Scientist: The target is alpha N-terminal protein methyltransferase 1 from Schizosaccharomyces pombe.

Target sequence: MDPEKFYSDAIDYWNGVQPTVDGMLGGLGTGRIPQTDVVGSRTFLNRLNYRIGKIENLVAADCGAGIGRVTENVLLKIASHVDLVEPVENFISTAKKQLATKPCSFINVGLQNWTPEKNRYGLIWNQWCLSHLTDEDLIAYLSRCCEAIQEKGVICVKENVSSFEDTFDPIDSSVTRCEQSLKSLFKKANLVVVAETLQHGFPEELFPVKMYALVPHSS

Starting nanobody, numbered sequentially along the chain: EVQLVESGGGVVQPGRSLRLSCAASGFTIEDYALHWVRQAPGKGLEWIGNIEIDGDTNYNPSLKSLVTISRDDSTNTLYLQMNSLRAEDTAIYYCARGPYGGLLKRKESSYWGKGTLVTVSS

Here is the predicted structure of the unmutated complex.
């Protein structure tokens, strides 16, 4: 795999996508999936209140934020400030318009090139974006996230999970990883899974979407 | 049985236009996102664009001014209109239905046509 082509092909795909909820979800954004997703994410975050609920003035990162849907509907409910990180100019420009009056910062960069501020975040939320990182860059990125979270902070991953083996999508230049591969990469980044759950309510023809809460290995 | 059959390829001169067809059987094309993809000699696959279930189209930005994707639901056929063809547009052109592209991924097997060769040559 040529990393430069892998990343550039992904940007080319997303530059061609409408900056709307439906465009981002491939035509699935007009039914129940957007709200089902939001409810699942909020329910999962409620299970983490024993950690992140104790952080005053919590700062969150919305990684691979797209047009800011997760920031608006999930993260701003619990964070006093959200940093949106998104490489696609058209998406982050749309997010700036949508969130103009909200406590948000906008960072136009790919995650492989983002160095988050140390000890800044109570929550780093990675939804449907890690599939665009090579294994090497994913490990390095998650390692930087370990330095960026606060003592009680959590790194979250919400992602499609393939059945038995990693699956490459040549259309958008992404890898859907199986759960064994994901957990292996978390371990290589010195992260421990402290909670995980399946997103319920999605159509059966989709790969499962799972949520993971990760913390740095303290031993 | 799900089938996708491309047609309309051949040898064309630079600067001309060509319309490719993809006849679908075994499913209703408006129920799926459908894609056009090409592979030039010695190169990897290149996404051209798609048409979503709701009829919205998305295109590879490098090709956007040169191509148009449409479908005819009454004939269950997907189309690719290509204009101002260049030698670098020489490729095998495929239509595809599958779990390709977007934030959500389908687990069903992808379906590809066998492709139609377009050769742009003077």
């Amino acid at each position: 795999m040529d990393p430069e082509k892998f990343y550039s092909d992904a940007i080319d795909y997303w530059n061609g996508v409408q900056p709307t909820v439906d465009g981002m979800l491939g035509g699935l954004g007009t039914g129940r999936i957007p709200q089902t997703d939001v409810v699942g994410s909020r329910t999962f975050l409620n299970r983490l209140n024993y950690r992140i609920g104790k952080i005053e003035n919590l700062v969150a990162a919305d990684c691979g934020a797209g047009i800011g849907r997760v920031t608006e509907n999930v993260l701003l409910k619990i964070a006093s400030h959200v940093d949106l990180v998104e490489p696609v100019e058209n998406f982050i420009s749309t997010a700036k318009k949508q969130l103009a009056t909200k406590p948000c910062s906008f960072i136009n960069v790919g995650l492989q090139n983002w160095t988050p501020e140390k000890n800044r975040y109570g929550l780093i939320w990675n939804q449907w974006c890690l599939s665009h990182l090579t294994d090497e860059d994913l490990i390095a990125y998650l390692s930087r996230c370990c330095e960026a979270i606060q003592e009680k902070g959590v790194i979250c991953v919400k992602e499609n999970v393939s059945s038995f083996e990693d699956t490459f999508d040549p259309i958008d230049s992404s890898v859907t990883r199986c759960e064994q591969s994901l957990k292996s990469l978390f371990k290589k980044a010195n992260l421990v899974v402290v909670a995980e759950t399946l997103q319920h309510g999605f159509p059966e023809e989709l790969f499962p979407v799972k949520m993971y809460a990760l913390v740095p290995h303290s031993s | 049985e799900v089938q996708l059959v491309e047609s309309g390829g051949g040898v064309v001169q630079p600067g001309r236009s060509l319309r490719l067809s993809c006849a679908a059987s075994g499913f209703t094309i408006e129920d799926y996102a459908l894609h056009w993809v090409r592979q030039a000699p010695g190169k990897g696959l290149e996404w051209i664009g798609n048409i979503e279930i709701d009829g919205d189209t998305n295109y590879n930005p490098s090709l956007k001014s040169l191509v148009t994707i449409s479908r005819d639901d009454s004939t269950n056929t997907l189309y690719l209109q290509m204009n101002s063809l260049r030698a670098e547009d020489t490729a095998i052109y495929y239509c595809a239905r599958g779990p390709y592209g977007g934030l959500l991924k389908r687990k069903e097997s992808s379906y590809w046509g066998k492709g139609t060769l377009v050769t742009v040559s003077s």

Colleague: All structures and binding effects here are inferred by computation rather than measured.

Scientist: What is the expected outcome of the first step, Gly101Lys in the binder's CDR3?

Colleague: Binding is predicted to be impaired relative to the start. Neither design can be placed reliably on the target, so contacts cannot explain why this long, positive side chain does worse than glycine. The starting design remains the incumbent.

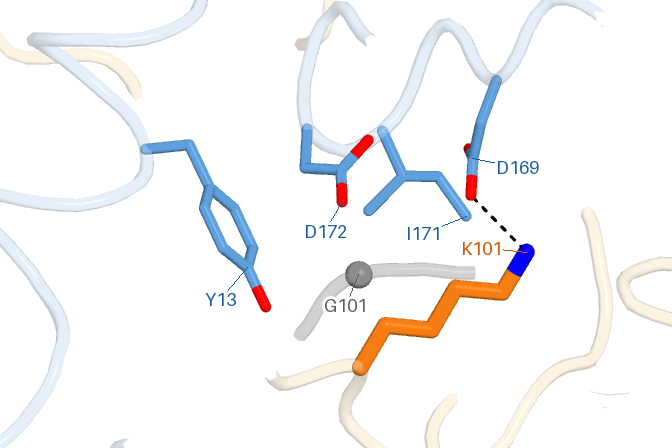
Gly101Lys is shown with the old residue in gray, the new one in orange, and target Tyr13, Asp169, Ile171 and Asp172 in blue. In every panel, a dashed line is a polar contact in that particular model; the discussion ignores those that don't recur across predictions.

Scientist: Is Asp54Ser, in CDR2, worse at binding than the incumbent?

Colleague: No, it is predicted to be far better. The binder now has a credible pose, with its Ser54 hydrogen bonding to target Asp22. An aspartate there would plausibly repel that acid, whereas a neutral hydroxyl can pair with it. The edit carries forward.

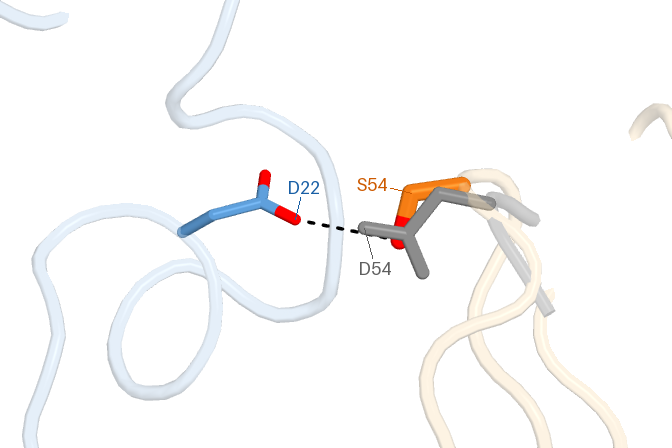
Asp54Ser is shown with target Asp22.

Scientist: Do Gly102Tyr, Leu103Asn and Arg106Asn, all in CDR3, push affinity up or down?

Colleague: Down, by prediction, so none is kept. Binder position 102 trades a backbone hydrogen bond to target Tyr13 for packing against Gly26 and Leu28. Asn103 still meets target Trp14 and Trp128 but loses leucine's packing with Met24 and Leu25. A polar amide may suit that greasy pocket poorly, though the edits' effects cannot be separated.

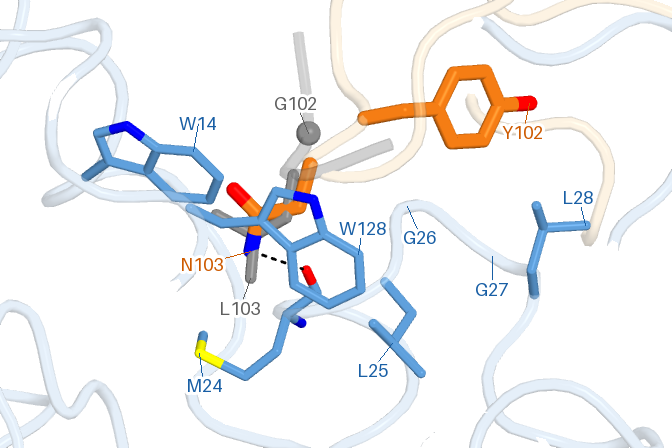
Leu103Asn and Gly102Tyr are shown with target Trp14, Met24 through Leu28, and Trp128.

Scientist: Would Glu52Tyr, Ile53Pro, Gly101Leu and Ser109Lys make a stronger or weaker candidate?

Colleague: Neither; predicted binding is about the same, and the incumbent stays. In CDR2, Tyr52 removes a negative charge near target Asp22 and hydrogen bonds to the Gly23 backbone. Leu101 switches its backbone bond from target Asp169 to Gly26, while Pro53 and Lys109 make little or no contact. Losses elsewhere, including Ser54's bond to target Asp22, may offset any gain.

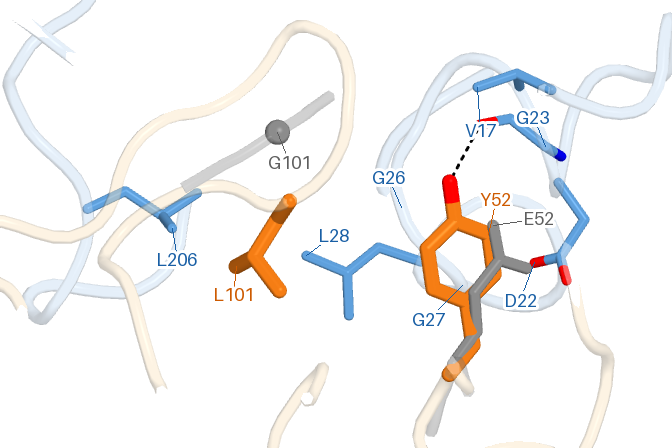
Glu52Tyr and Gly101Leu appear with target Asp22, Gly23, Gly26, Gly27 and Leu28.

Scientist: Do Ile29Phe, Tyr100Ile, Leu103Asn and Glu108Ser represent an improvement?

Colleague: No, a predicted regression, so they are dropped. In CDR3, Ile100 retains contact with target Ile171 but loses the tyrosine's contacts with Asp169 and Pro170. Asn103 again gives up packing against target Met24 and Leu25. Either loss could matter. Neither Phe29, in CDR1, nor Ser108 engages the target consistently.

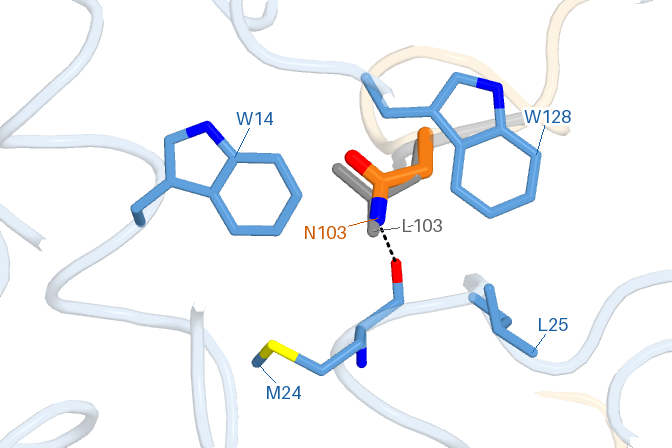
Leu103Asn is shown with target Trp14, Met24, Leu25 and Trp128.

Scientist: Should I worry about what Glu52Thr, Gly101Tyr and Glu108Tyr do to binding?

Colleague: Yes, it is predicted to worsen. Thr52 sheds the charge near target Asp22, Tyr101 lies against target Leu28 and Leu206, and Tyr108 reaches target Glu205. However, position 101 loses its backbone bond to target Asp169, and binder Tyr100 leaves the target's Asp169 to Ile171 stretch. Added bulk may displace the loop. The incumbent stands.

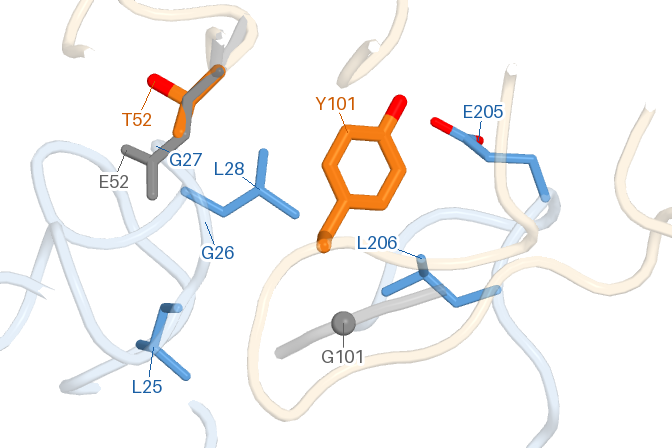
Gly101Tyr and Glu52Thr appear with target Gly26, Leu28 and Leu206, with the old binder overlaid on the new pose.

Scientist: How are Glu52Leu, Asp56Asn and Arg106Ser expected to compare with the incumbent?

Colleague: Predicted binding is much improved, and all three carry forward. Binder Glu52 and Asp56 both sit near target Asp22, so neutral replacements plausibly relieve repulsion, while Leu52 preserves packing against target Gly26 and Gly27. Ser106, like the arginine, only grazes target Glu205 to Phe207, and binder Gly102 gains a backbone bond to target Asp172. No single edit can take the credit.

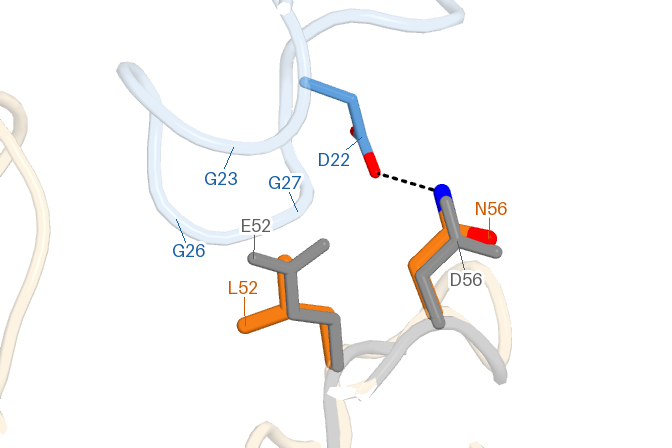
Glu52Leu and Asp56Asn are shown with target Asp22, Gly23, Gly26 and Gly27.

Scientist: Is the variant with Leu52Tyr, Ser54Asn, Gly101Leu and Ser106Leu a worse binder?

Colleague: Yes, it is predicted to be worse and is set aside. Tyr52 hydrogen bonds to the target's Gly23 backbone, and Asn54 to target Asp22. Leu106 rests against target Glu205 and Leu206. But Leu101 loses the backbone bond to target Asp169, and binder Tyr100 moves from that stretch to target Tyr13 and Asp172. The CDR3 changes may outweigh the new CDR2 bonds.

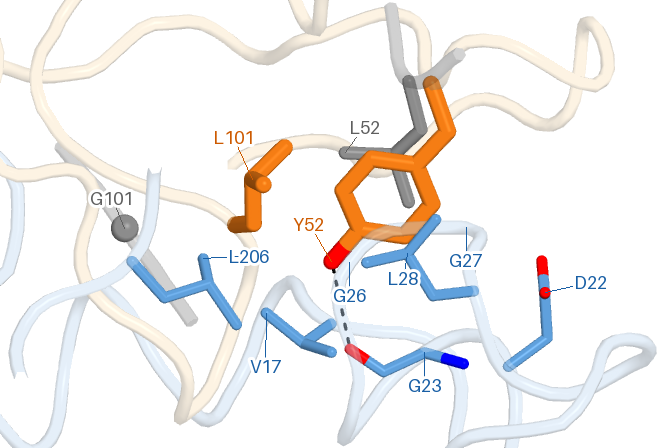
Leu52Tyr and Gly101Leu appear with target Gly23, Gly26, Gly27, Leu28 and Leu206.

Scientist: Does Ser106Leu alone move affinity up or down?

Colleague: Down, as computed, so serine stays. Leucine presses against target Glu205 and Leu206, which serine only brushes, but binder Leu52 loses target Gly27 and binder Gly102 loses its bond to target Asp172. The local packing seems to cost fit elsewhere.

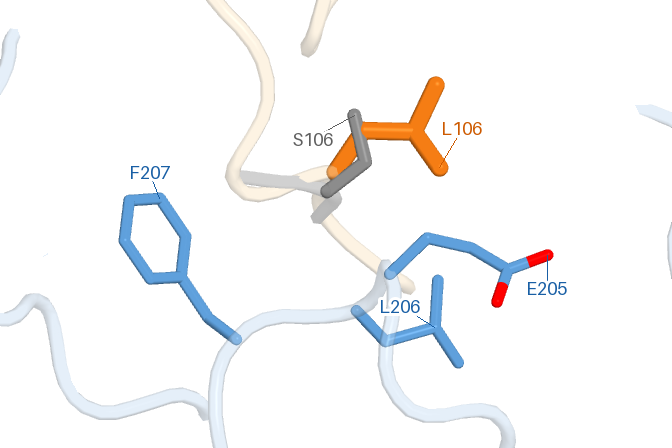
Ser106Leu is shown with target Glu205, Leu206 and Phe207.

Scientist: Would Leu52Tyr, Ser54Asn and Tyr100Ile give a stronger or weaker candidate?

Colleague: Weaker, the prediction suggests, leaving the incumbent in place. Tyr52 and Asn54 again bond to target Gly23 and Asp22. Position 100, however, leaves target Asp169 to Ile171 for Leu28 and Leu206, and binder Gly101 and Gly102 lose backbone bonds to target Asp169 and Tyr13. That rearrangement may be the cost.

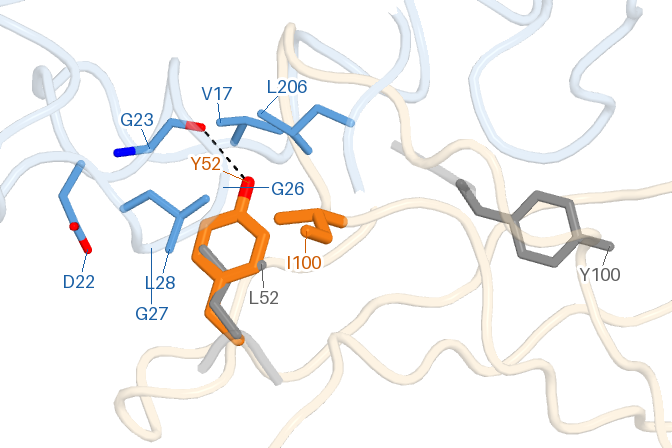
Leu52Tyr and Tyr100Ile appear with target Gly23, Gly26, Gly27, Leu28 and Leu206.

Scientist: Do Leu52Asn, Ser54Lys and Lys107Ser improve binding?

Colleague: No, they bring a predicted regression and are discarded. Lys54 hydrogen bonds to target Thr30, but Asn52 only skims the target glycines that leucine covers. In CDR3, Ser107 keeps a backbone bond to target Glu205 while losing lysine's bond to Glu204 and its packing along Glu205 and Leu206. Binder Tyr100 also leaves target Asp169 to Ile171. These losses may add up.

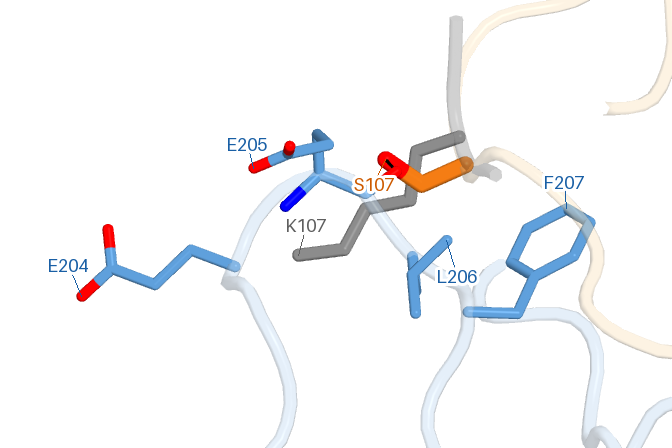
Lys107Ser is shown with target Glu204, Glu205, Leu206 and Phe207.

Scientist: Should I worry about what Leu52Tyr, Ser54Asn, Pro99Asn and Tyr100Ile do to binding?

Colleague: No, they are predicted to enhance it, and this becomes the incumbent. Tyr52 bonds to the target's Gly23 backbone, and Asn54 to both target Asp22 and the Gly27 backbone, though Ile100 makes only light contact. The same set without Pro99Asn fares worse, so that edit makes the difference here. Its own contacts do not explain why, since both residues merely skim target Asp169. Removing proline's backbone constraint may help CDR3 accommodate the other edits.

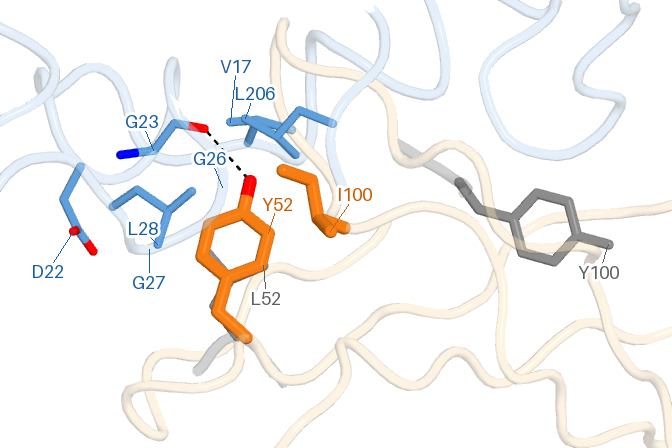
Leu52Tyr and Tyr100Ile are shown with target Asp22, Gly23, Gly26, Gly27, Leu28 and Leu206.

Scientist: What is the expected outcome of Asn56His, Gly102Tyr, Leu103Trp and Lys107Gly?

Colleague: Modelled binding is greatly impaired, so none is kept. Tyr102 and Trp103 both lie against target Trp128, but His56 loses asparagine's bond to target Asp22, and Gly107 has no side chain to lay along target Glu205 to Phe207. Binder Lys105 also loses target Asn160 and Ser174. The two new CDR3 aromatics may crowd the pocket, although no edit is isolated.

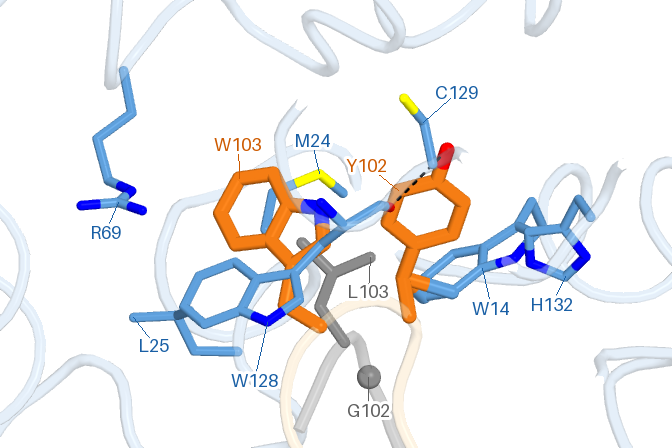
Leu103Trp and Gly102Tyr appear with target Trp14, Met24, Leu25, Arg69, Trp128, Cys129 and His132.

Scientist: Is Ser106Leu, made on this incumbent, worse at binding?

Colleague: Yes, far worse by prediction, and it is dropped. Leucine turns serine's light touch into packing against target Leu28, Glu205 and Leu206, but the binder shifts. Its His35 loses target Ile171, and its framework Trp47 loses target Tyr13 and Gly16. Leucine seems hard to accommodate in the incumbent's pose.

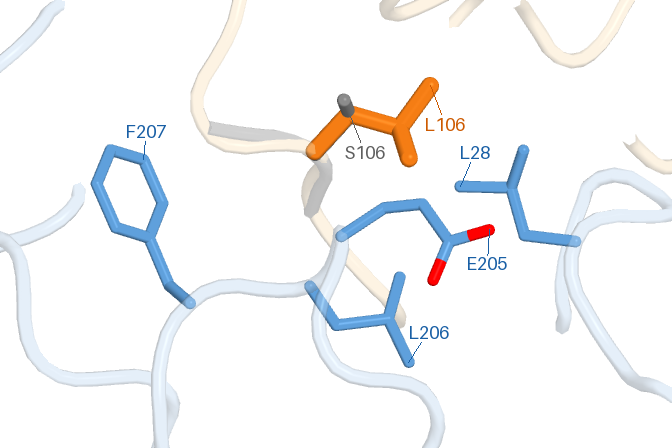
Ser106Leu is shown with target Leu28, Glu205, Leu206 and Phe207.

Scientist: Do Gly101Leu, Ser106Leu and Ser110Asp send affinity up or down?

Colleague: Down, as modelled, so the incumbent holds. Leu101 gains a backbone bond to target Gly26, and Leu106 meets target Glu205. However, Asp110 puts a negative charge near target Asp169, where serine makes no lasting contact, and binder Leu104 loses target Ile33 and Phe202. Repulsion and lost packing could both contribute.

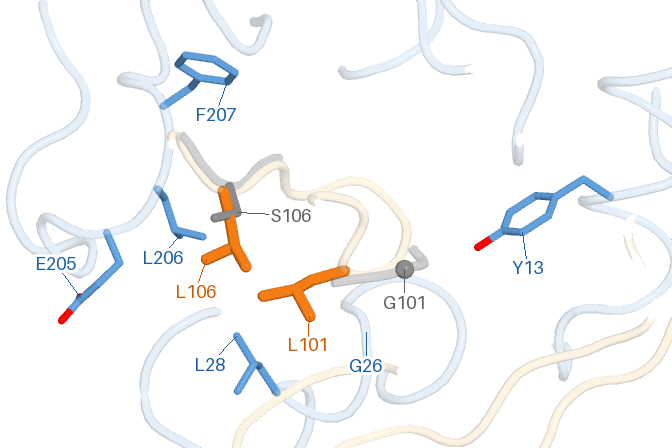
Gly101Leu and Ser106Leu appear with target Tyr13, Gly26, Leu28 and Glu205 through Phe207.

Scientist: Would Gly98Leu, in CDR3, make a stronger or weaker candidate?

Colleague: Weaker, by prediction, so glycine stays. Leucine settles against target Ile171, which glycine hardly reaches, but binder His35 loses that same residue, and binder Trp47 and Leu104 lose target Gly16 and Ile33. The new side chain appears to displace existing packing.

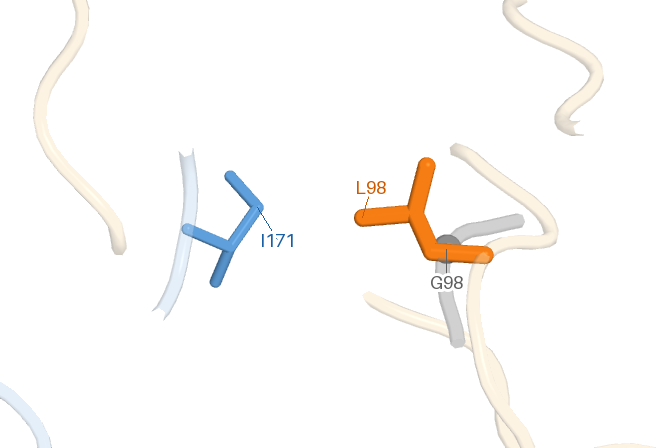
Gly98Leu is shown with target Ile171.

Scientist: Does Tyr52Asp represent an improvement?

Colleague: No, a large predicted regression, and it is rejected. Aspartate loses tyrosine's bond to target Gly23 and its packing over Gly23, Gly26 and Gly27, and the binder changes position. Losing the ring and returning an acid to the neighborhood of target Asp22 probably both hurt.

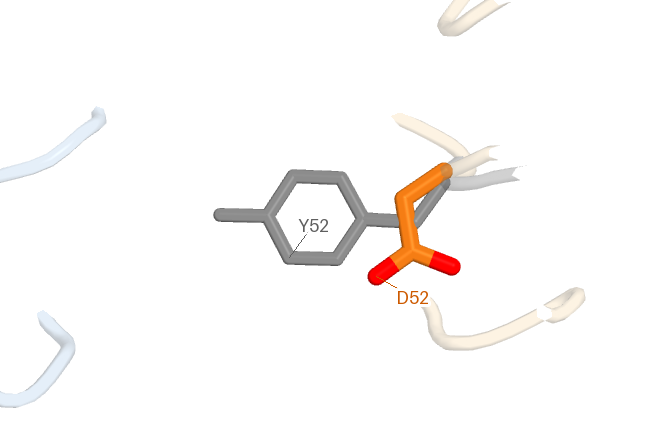
Tyr52Asp is shown with the old binder overlaid on the new pose and no target residue near enough to draw.

Scientist: Should I worry about Gly102Phe?

Colleague: Yes, binding is predicted to worsen sharply, so glycine remains. Glycine lies close to target Tyr13, Trp14 and Gly23 to Gly26. Phenylalanine presses against Tyr13 and Gly26, while binder Leu103 loses its backbone bond to target Met24 and binder Asn56 its bond to target Asp22. There seems to be too little room for a ring.

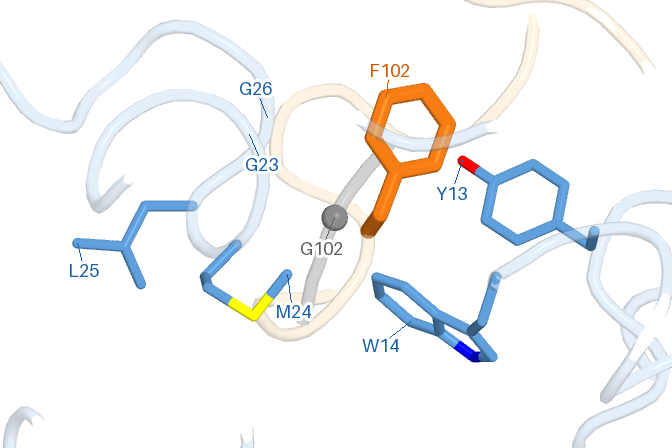
Gly102Phe appears with target Tyr13, Trp14 and Gly23 through Gly26.

Scientist: How is Ser106Met expected to compare with the incumbent?

Colleague: Computed binding is much impaired, and serine is retained. Methionine rests against target Glu205, which serine only grazes, and binder Gly102 gains a backbone bond to target Tyr13. These contacts do not explain the drop, though it echoes leucine at this position.

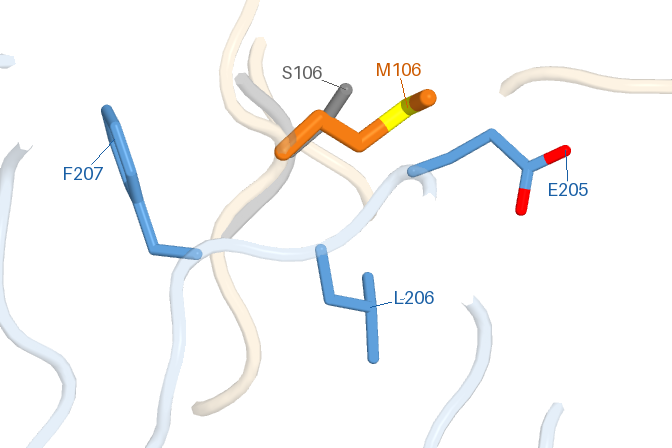
Ser106Met is shown with target Glu205, Leu206 and Phe207.

Scientist: Which design is best overall?

Colleague: The one from the twelfth step: EVQLVESGGGVVQPGRSLRLSCAASGFTIEDYALHWVRQAPGKGLEWIGNIYINGNTNYNPSLKSLVTISRDDSTNTLYLQMNSLRAEDTAIYYCARGNIGGLLKSKESSYWGKGTLVTVSS

Relative to the start, it carries Glu52Tyr, Asp54Asn, Asp56Asn, Pro99Asn, Tyr100Ile and Arg106Ser. It is predicted to bind far better, with a confidently modelled interface.

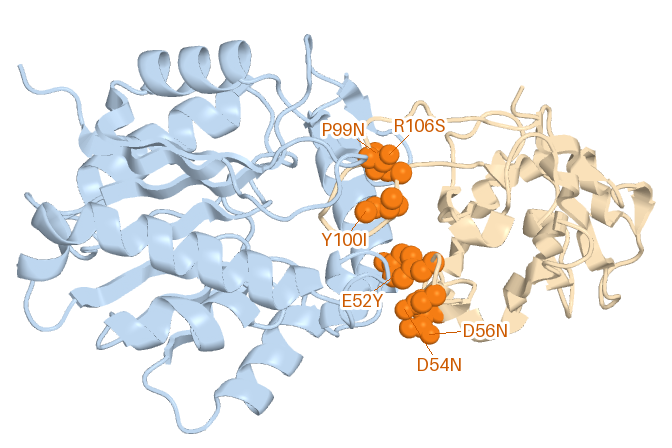
The final complex is shown with the target pale blue, the binder pale orange, and side chains that differ from the start as orange spheres.

Scientist: What does this target want from a binder?

Colleague: The predictions favor neutral hydrogen bonding partners in CDR2: Asn54 and Asn56 for target Asp22, and Tyr52 over the neighboring target glycines. In CDR3, they favor hydrophobic Leu103 and Leu104 around target Trp128, positive Lys105 pairing with target Asp169 and Asp172, and long Lys107 along target Glu204 to Phe207. Binder His35, Trp47 and Trp112 supply rings around target Ile171. Those rings, Leu104 and Lys105 are never edited, so their roles rest on modelled contacts alone.

The predictions also favor staying small, with glycine at binder positions 98, 101 and 102 and serine at 106, and prefer asparagine to proline at 99 alongside Tyr52, Asn54 and Ile100. They disfavor acids near target Asp22, larger hydrophobic residues at binder position 106, and bulk that gains a local contact at the expense of the surrounding interface.